The target is a glutaredoxin domain-containing protein from unclassified viruses.

Target sequence: MNQKIITDFVNAHPVVLFSASYCPWCKRAKDLLNARGIEYVVVELDHPSNNPIKPVLAEMTGRKTIPNIYIDGTNIGGFDDLERHFK

Starting minibinder: MSEEEREEILERIRRLEAIVKGEEGASERERVESFLELYEILKNLKNPTEEEREAYESMKEMKEDVERLKRELEAQ

This is the structural model for those sequences.
């Protein structure tokens, strides 16, 4: 797993949500996007196949927290940032 | 632990997981409360499967964020 793979992925999709299936803050982010009719791709980092993504994503973004959100290839941050983005 | 008791615990885990993951249409408050209950159940399991241990470790990483959300919801 390297940064180029993640960069290519977030550039290929307008909205990418790096998430965990048990995370209530991530559910809040999904609910916000759903309420606005915004399509997004979810990557569940607590799924074993996605475990290699966590350390690379943290290094790329400087963020260890979830949700970790990309819009149009740019990391905008977490839930609070998503909420501000749609003000 | 009897077979009936173990089966009851596993069924409770399954129901709580569905609520936490948003599969049951539960409120945000219900999901947060279910997260904390599920966390405690998984934390106290004797002889957990690998899947149960991985779920516990994942939820452990999120626990402080979930408790912060709980406090926000209680302040409303």
């Amino acid at each position: 797993m390297n940064q180029k793979i993640i960069t290519d992925f977030v550039n290929a999709h307008p909205v990418v949500l790096f998430s965990a299936s048990y995370c209530p803050w991530c559910k809040r982010a999904k609910d916000l996007l759903n309420a606005r009719g915004i399509e997004y791709v979810v990557v569940e980092l607590d799924h074993p196949s996605n475990n290699p993504i966590k350390p690379v994503l943290a290094e790329m973004t400087g963020r260890k927290t979830i949700p970790n959100i990309y819009i149009d290839g740019t990391n905008i941050g977490g839930f609070d940032d998503l909420e501000r983005h749609f003000k | 632990m009897s077979e009936e008791e173990r089966e009851e615990i596993l069924e409770r885990i399954r129901r709580l997981e569905a609520i936490v993951k948003g599969e049951e249409g539960a409120s945000e408050r219900e999901r947060v409360e279910s997260f904390l209950e599920l966390y405690e159940i998984l934390k106290n399991l004797k002889n957990p499967t690998e899947e149960e241990r991985e779920a516990y470790e994942s939820m452990k990483e999120m626990k402080e964020d979930v408790e912060r959300l709980k406090r926000e919801l209680e302040a409303q």

Every structure and binding outcome here is a computed prediction, and none has been measured in an experiment.

Is V20H+G22E predicted to bind better than the starting design, worse, or the same? Worse. Binder Val20, in helix 1, rests against target Tyr22, while binder Gly22 sits in a loop with no lasting contact. With both replaced, the binder has no reliable placement. Histidine may be too bulky, or the loop may need glycine's flexibility. The starting design remains the parent, the best design so far, on which the next variant is built.

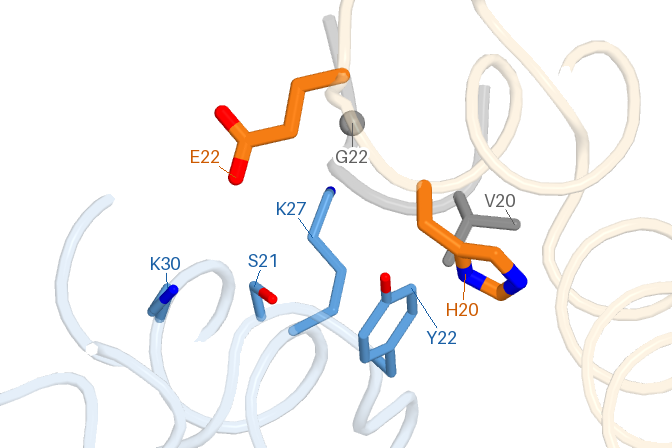
V20H+G22E near target Ser21, Tyr22, Lys27 and Lys30, with old side chains gray, new ones orange and target residues blue. These views use one predicted model apiece and draw its polar contacts as dashes; the text goes by what most predictions agree on, which may be fewer bonds.

Would you keep M59W+D65Y or drop it? Drop it; predicted binding suffers. In the parent's helix 3, Met59 lies against target Tyr22, and Asp65 forms a backbone hydrogen bond with target Trp25. The variant finds no convincing fit, perhaps because the large rings crowd these contacts.

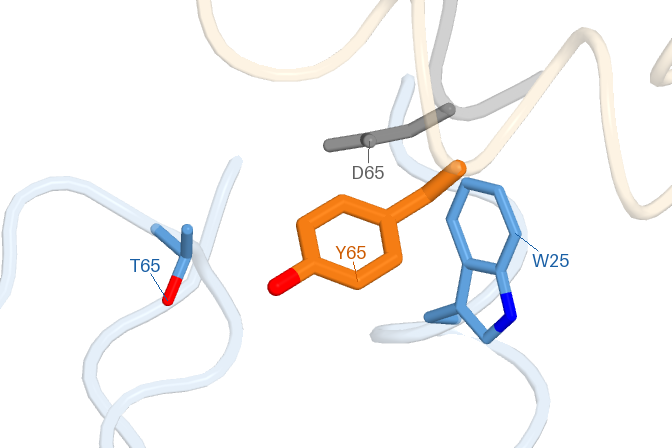
D65Y beside target Trp25 and Thr65.

How does E61D stack up against the parent on modelled binding? Roughly level. Binder Glu61, in helix 3, forms a salt bridge with target Lys54, which the shorter aspartate hardly reaches. That bridge seems to contribute little here, and the parent stays.

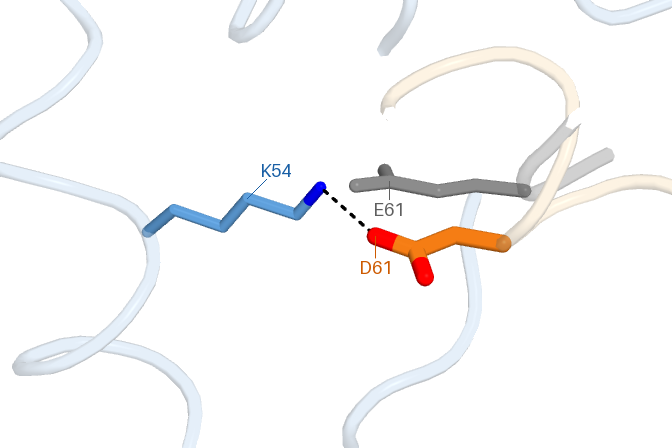
E61D beside target Lys54.

Where does V20A+E61D stand relative to the parent in predicted binding? Ahead, so it becomes the parent. Binder Ala20 only grazes target Ser21 and Tyr22, binder Asp61 has no steady partner, and binder Glu17 loses its hydrogen bond to Tyr22. These losses don't explain a gain. Since E61D alone changes little, the likely cause is V20A, whose smaller side chain may let the surfaces settle together.

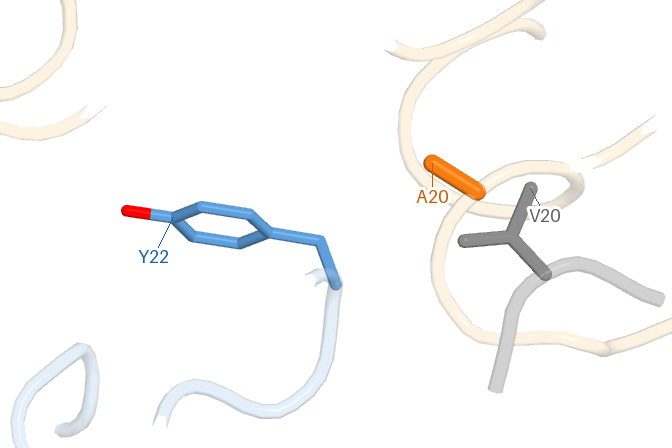
V20A beside target Tyr22.

Is predicted binding lower or higher after A20Y? Much lower. The light touch of binder Ala20 on target Ser21 and Tyr22 gives way to an uncertain complex, suggesting there is no room for an aromatic ring here.

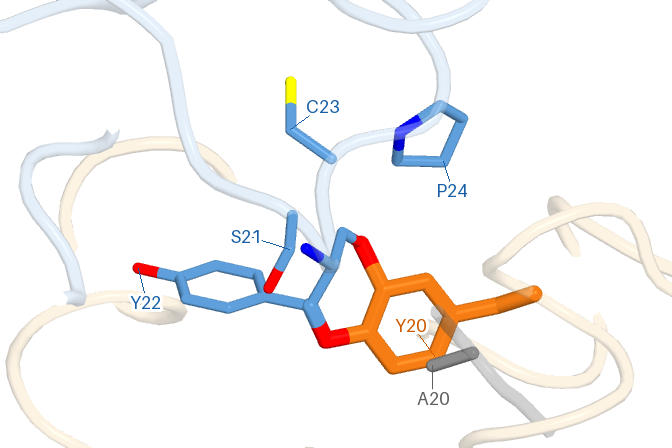
A20Y with target Ser21, Tyr22, Cys23 and Pro24.

Does K21L+E54S+M59W come out better, worse or tied in the prediction? Far worse. In the parent, Lys21 of helix 1 lies along target Ser21 and Tyr22, Glu54 of helix 3 brushes target Asn51, and Met59 meets target Tyr22. The variant has no dependable binding position, and no single edit can be blamed.

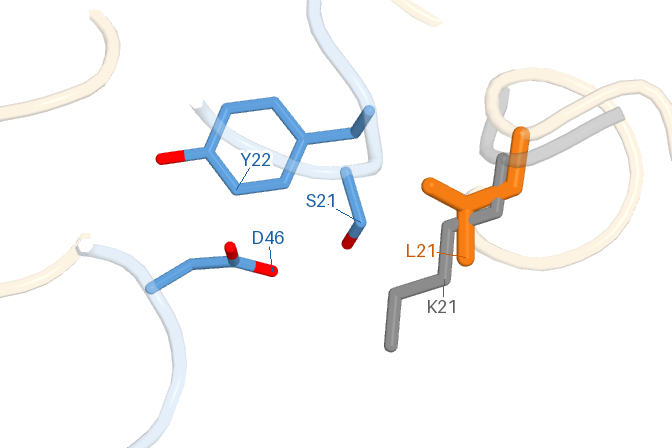
K21L laid onto the parent's pose, with target Ser21, Tyr22 and Asp46.

Should K21E+F35S+R68K be kept or dropped? Dropped; expected binding suffers badly. Binder Lys21 and Phe35, the latter in helix 2, both press on target Tyr22, while binder Arg68 in helix 3 leans on target Trp25. After the edits, no clear complex emerges. Reversing a charge or removing a ring beside the tyrosine could each be costly.

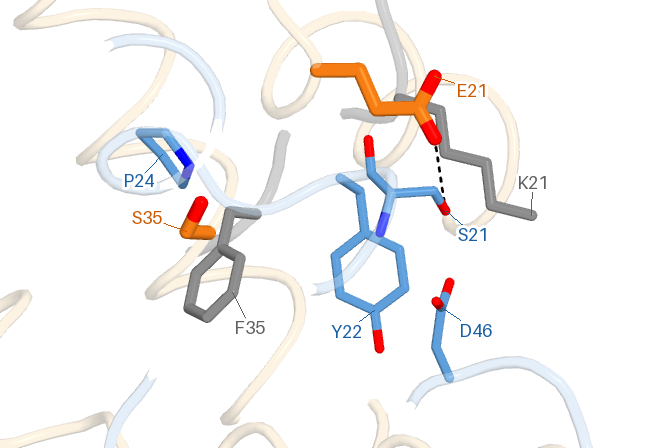
K21E+F35S with target Ser21, Tyr22, Pro24 and Asp46.

How does K21G compare with the parent on computed binding? Far behind it. Glycine removes the binder side chain that covers target Ser21 and Tyr22, and the placement becomes unreliable. It may also loosen the end of helix 1.

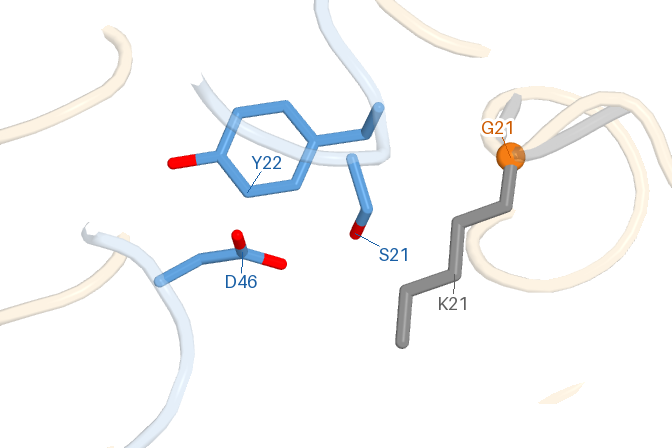
K21G laid onto the parent's pose, with target Ser21, Tyr22 and Asp46.

Where does the prediction put K21H relative to the parent? Far behind, again without a settled fit. Having a side chain is evidently not enough: histidine's short, rigid ring probably cannot follow target Ser21 and Tyr22 as the long, positively charged lysine does.

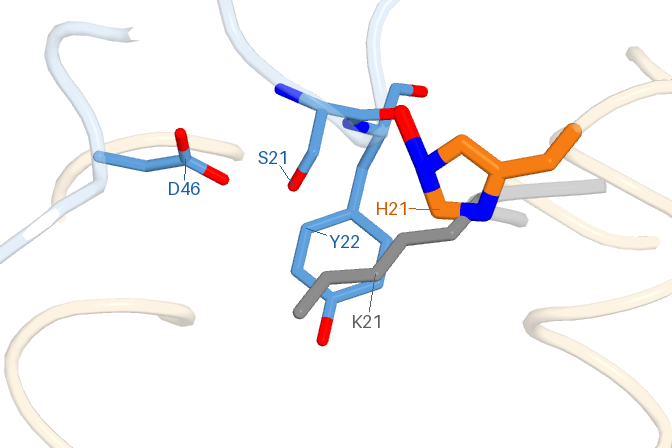
K21H with target Ser21, Tyr22 and Asp46.

Does A20I lower or raise modelled binding? It lowers it. Binder Ile20 makes fuller contact with target Tyr22 than alanine does, and binder Glu17 regains its hydrogen bond to that residue. This recalls the original valine arrangement, and suggests that branched bulk here costs more than the added contacts return.

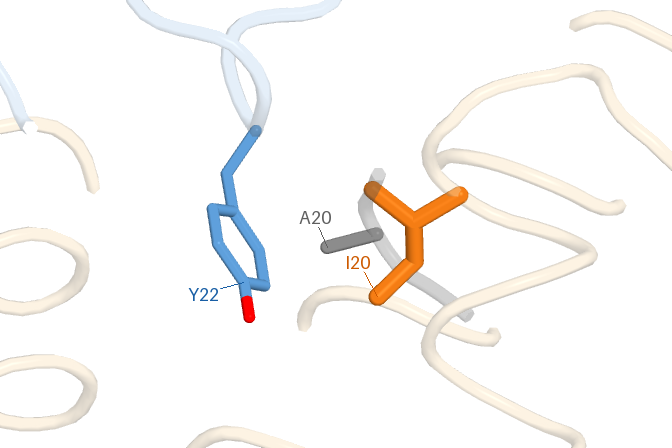
A20I beside target Tyr22.

Better, worse or a tie: what is predicted for E28L+R31P+V32A? Far worse. In the parent's helix 2, Glu28 forms a salt bridge with target Arg28, Arg31 sits near the like charge of target Lys27, and Val32 touches target Pro24. The variant cannot be placed with confidence. Any relief from repulsion is probably outweighed by the lost charge pair, reduced packing or a helix-breaking proline.

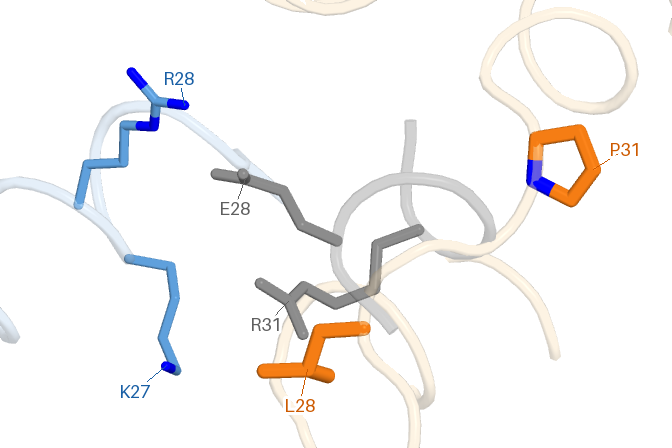
E28L+R31P laid onto the parent's pose, with target Lys27 and Arg28.

Would you keep or drop M59L+D65W+L69M? Drop it; predicted binding falls steeply. Along the parent's helix 3, Met59 meets target Tyr22, Asp65 hydrogen-bonds with target Trp25, and Leu69 covers target Pro24 and Trp25. No trustworthy arrangement remains. The bulky tryptophan is one suspect, though it is not tested alone.

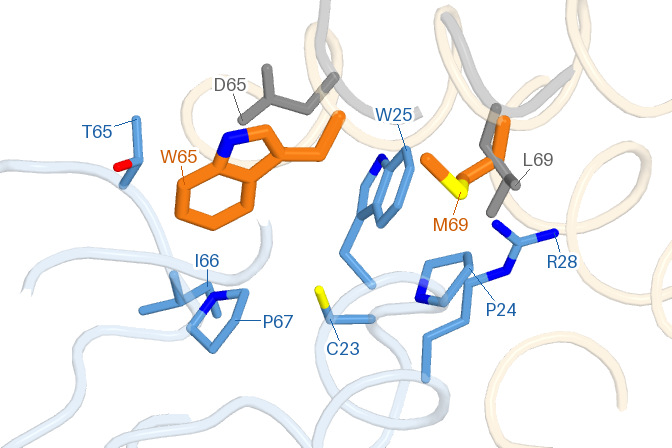
D65W+L69M laid onto the parent's pose, with target residues including Pro24, Trp25 and Arg28.

How does A20D measure up to the parent on predicted binding? Far ahead, and it becomes the parent. Binder Asp20 lightly touches target Tyr22, Lys27 and Lys30, and the binder shifts. Its Lys21 leaves target Ser21 and Tyr22, while its Leu16 and Ser58 move against that tyrosine. Its Arg31 trades proximity to target Lys27 for a hydrogen bond to the Tyr22 backbone. A short acidic side chain plausibly suits the nearby lysines, but the gain may come from the whole rearrangement.

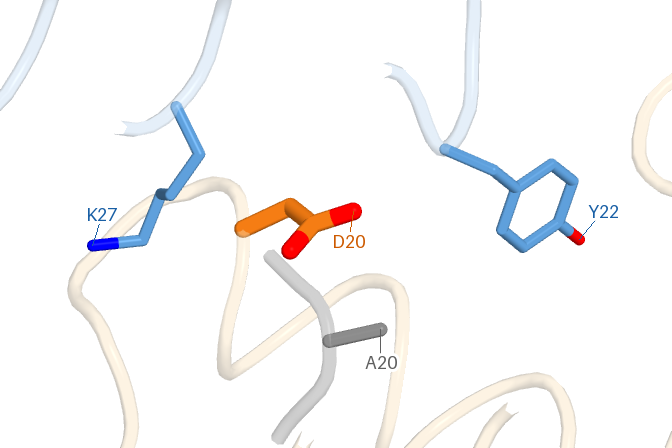
A20D with target Tyr22 and Lys27, the old binder laid onto the new pose.

Where does E7R+E33D+I41V stand against the parent in computed binding? Behind it. Binder position 7 is in helix 1, positions 33 and 41 are in helix 2, and none steadily touches the target before or after. The contacts don't explain this loss.

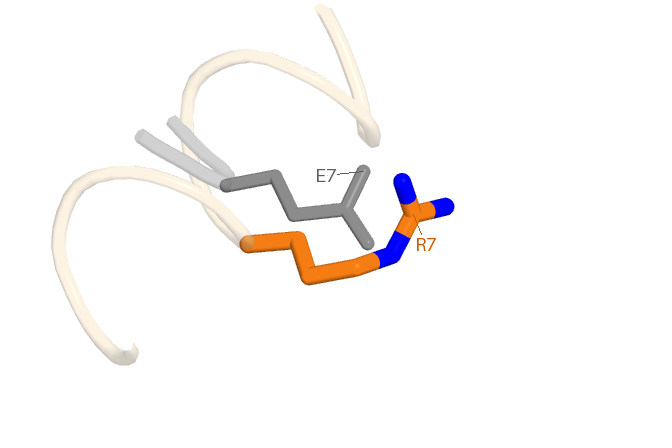
E7R, with no target residue close enough to draw.

Is expected binding lower or higher after L69R? Much lower. Binder Leu69 rests on target Trp25, and with arginine there the complex is poorly defined. That aromatic surface appears to prefer a nonpolar partner to a long, charged one.

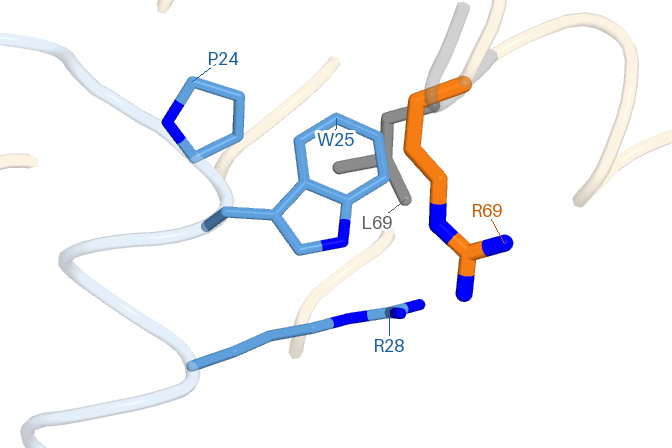
L69R laid onto the parent's pose, with target Pro24, Trp25 and Arg28.

Is K46E+S58L modelled as better, worse or tied? Far worse. Binder position 46, in a loop, makes no steady contact either way. Binder Ser58, in helix 3, touches target Tyr22 and hydrogen-bonds to target Asp46, whereas leucine lies against target Asp46, Lys54 and Ile66. The binder moves, gaining some packing, but its Leu16 loses target Tyr22, its Arg31 loses the backbone hydrogen bond, and its Asp65 leaves target Pro24.

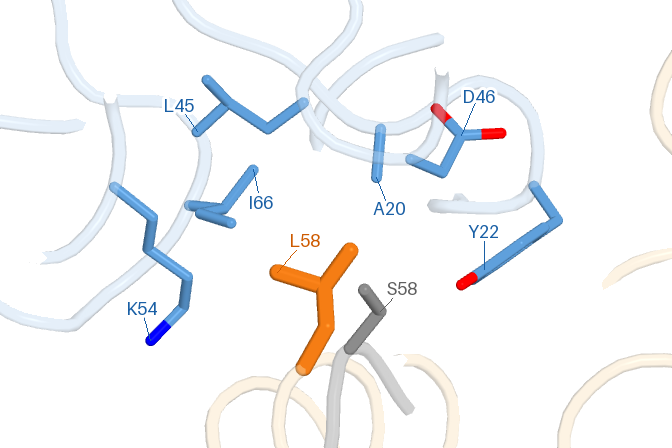
S58L with target Tyr22, Asp46, Lys54 and Ile66, the old binder laid onto the new pose.

Would you keep S58L alone or drop it? Drop it; predicted binding suffers heavily, even without K46E. Binder Leu58 makes the same contacts and cannot supply serine's hydrogen bond. The binder shifts: its Asp61 gains a salt bridge to target Lys54, but its Arg31 loses the bond to target Tyr22, and its Asp65 no longer packs against target Pro24 and Trp25. Leucine seems incompatible with the arrangement that binder Asp20 favors.

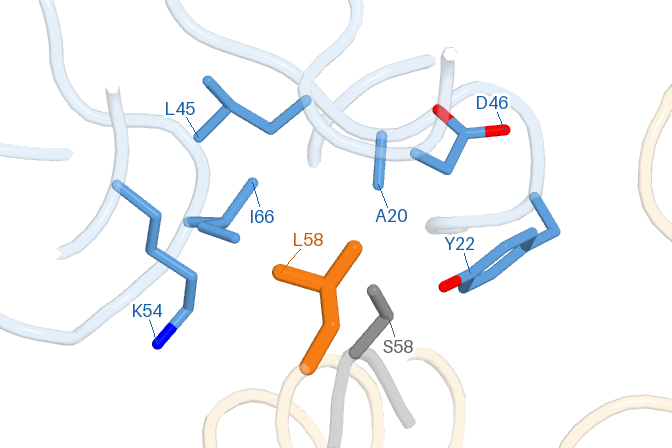
S58L with target Leu45, Asp46, Lys54 and Ile66, the old binder laid onto the new pose.

How does R31Y+D65Y+V66F stack up against the parent on modelled binding? Far behind it. In the parent, Arg31 lies against target Tyr22 and hydrogen-bonds to its backbone, Asp65 covers target Pro24 and Trp25, and neighboring Val66 also touches that proline. With aromatic rings at all three positions, the binder finds no definite seat. Crowding or the loss of arginine's hydrogen bond could be responsible.

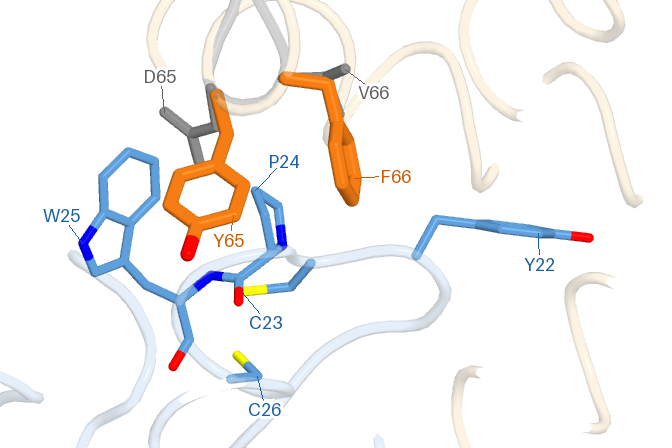
D65Y+V66F laid onto the parent's pose, with target residues including Tyr22, Pro24 and Trp25.

Where does D20A+I41V+S58L stand relative to the parent in predicted binding? Ahead of it, and all three edits are kept. Binder Leu58 now reaches target Leu45 as well as Asp46, Lys54 and Ile66. The binder shifts so that its Ala20 sits against target Tyr22 and its Lys21 returns to target Ser21 and Tyr22. In exchange, its Leu16 leaves that tyrosine, its Asp65 leaves target Pro24, and its Arg31 gives up the hydrogen bond and again approaches target Lys27. Since binder Val41 has no steady target contact, alanine at position 20 probably lets the leucine pay off, though D20A and I41V are not separated.

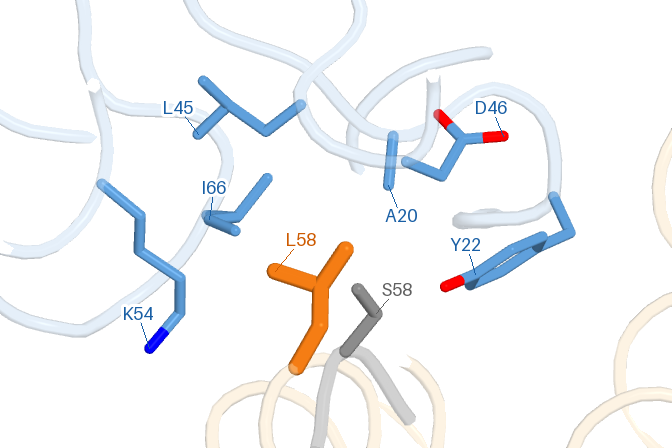
S58L with target Tyr22, Leu45, Asp46, Lys54 and Ile66, the old binder laid onto the new pose.

This last variant is the best overall. It differs from the start by V20A+I41V+S58L+E61D and is predicted to bind far better, with a confidently modelled interface.

Final minibinder: MSEEEREEILERIRRLEAIAKGEEGASERERVESFLELYEVLKNLKNPTEEEREAYELMKDMKEDVERLKRELEAQ

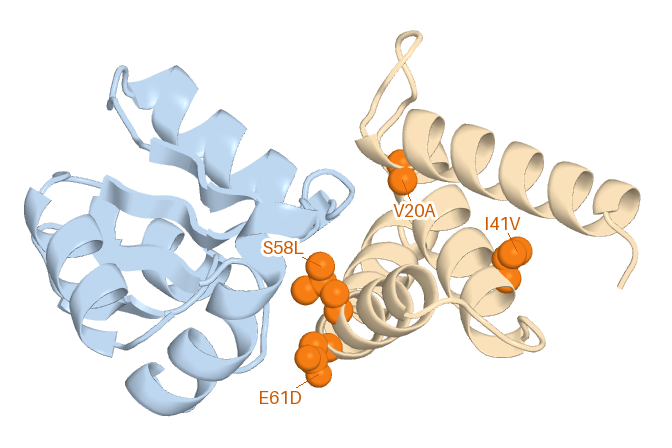
The whole final complex, with the target pale blue, the binder pale orange and the side chains that differ from the start as orange spheres.

The predictions favor a binder that surrounds target Tyr22 and covers neighboring Pro24 and Trp25. Binder Ala20, Lys21, Phe35, Met59 and Met62 gather around the tyrosine, and in this arrangement lysine at 21 fares far better than glycine or histidine. Nonpolar binder Val32, Val66 and Leu69 cover the proline, while binder Asp65, Arg68 and Leu69 meet the tryptophan. Around them, binder Glu28, Asp61 and Arg68 pair with target Arg28, Lys54 and Asp80 respectively, though no variant shows these salt bridges to be essential.

Binder positions 20 and 58 are best chosen together: the predictions favor aspartate with serine or, better still alongside Val41, alanine with leucine, but not aspartate with leucine. They disfavor branched nonpolar or aromatic side chains at 20 and arginine at 69. Variants with aromatic rings at binder positions 59, 65 or 66 also consistently lose predicted binding, although those edits always come with others.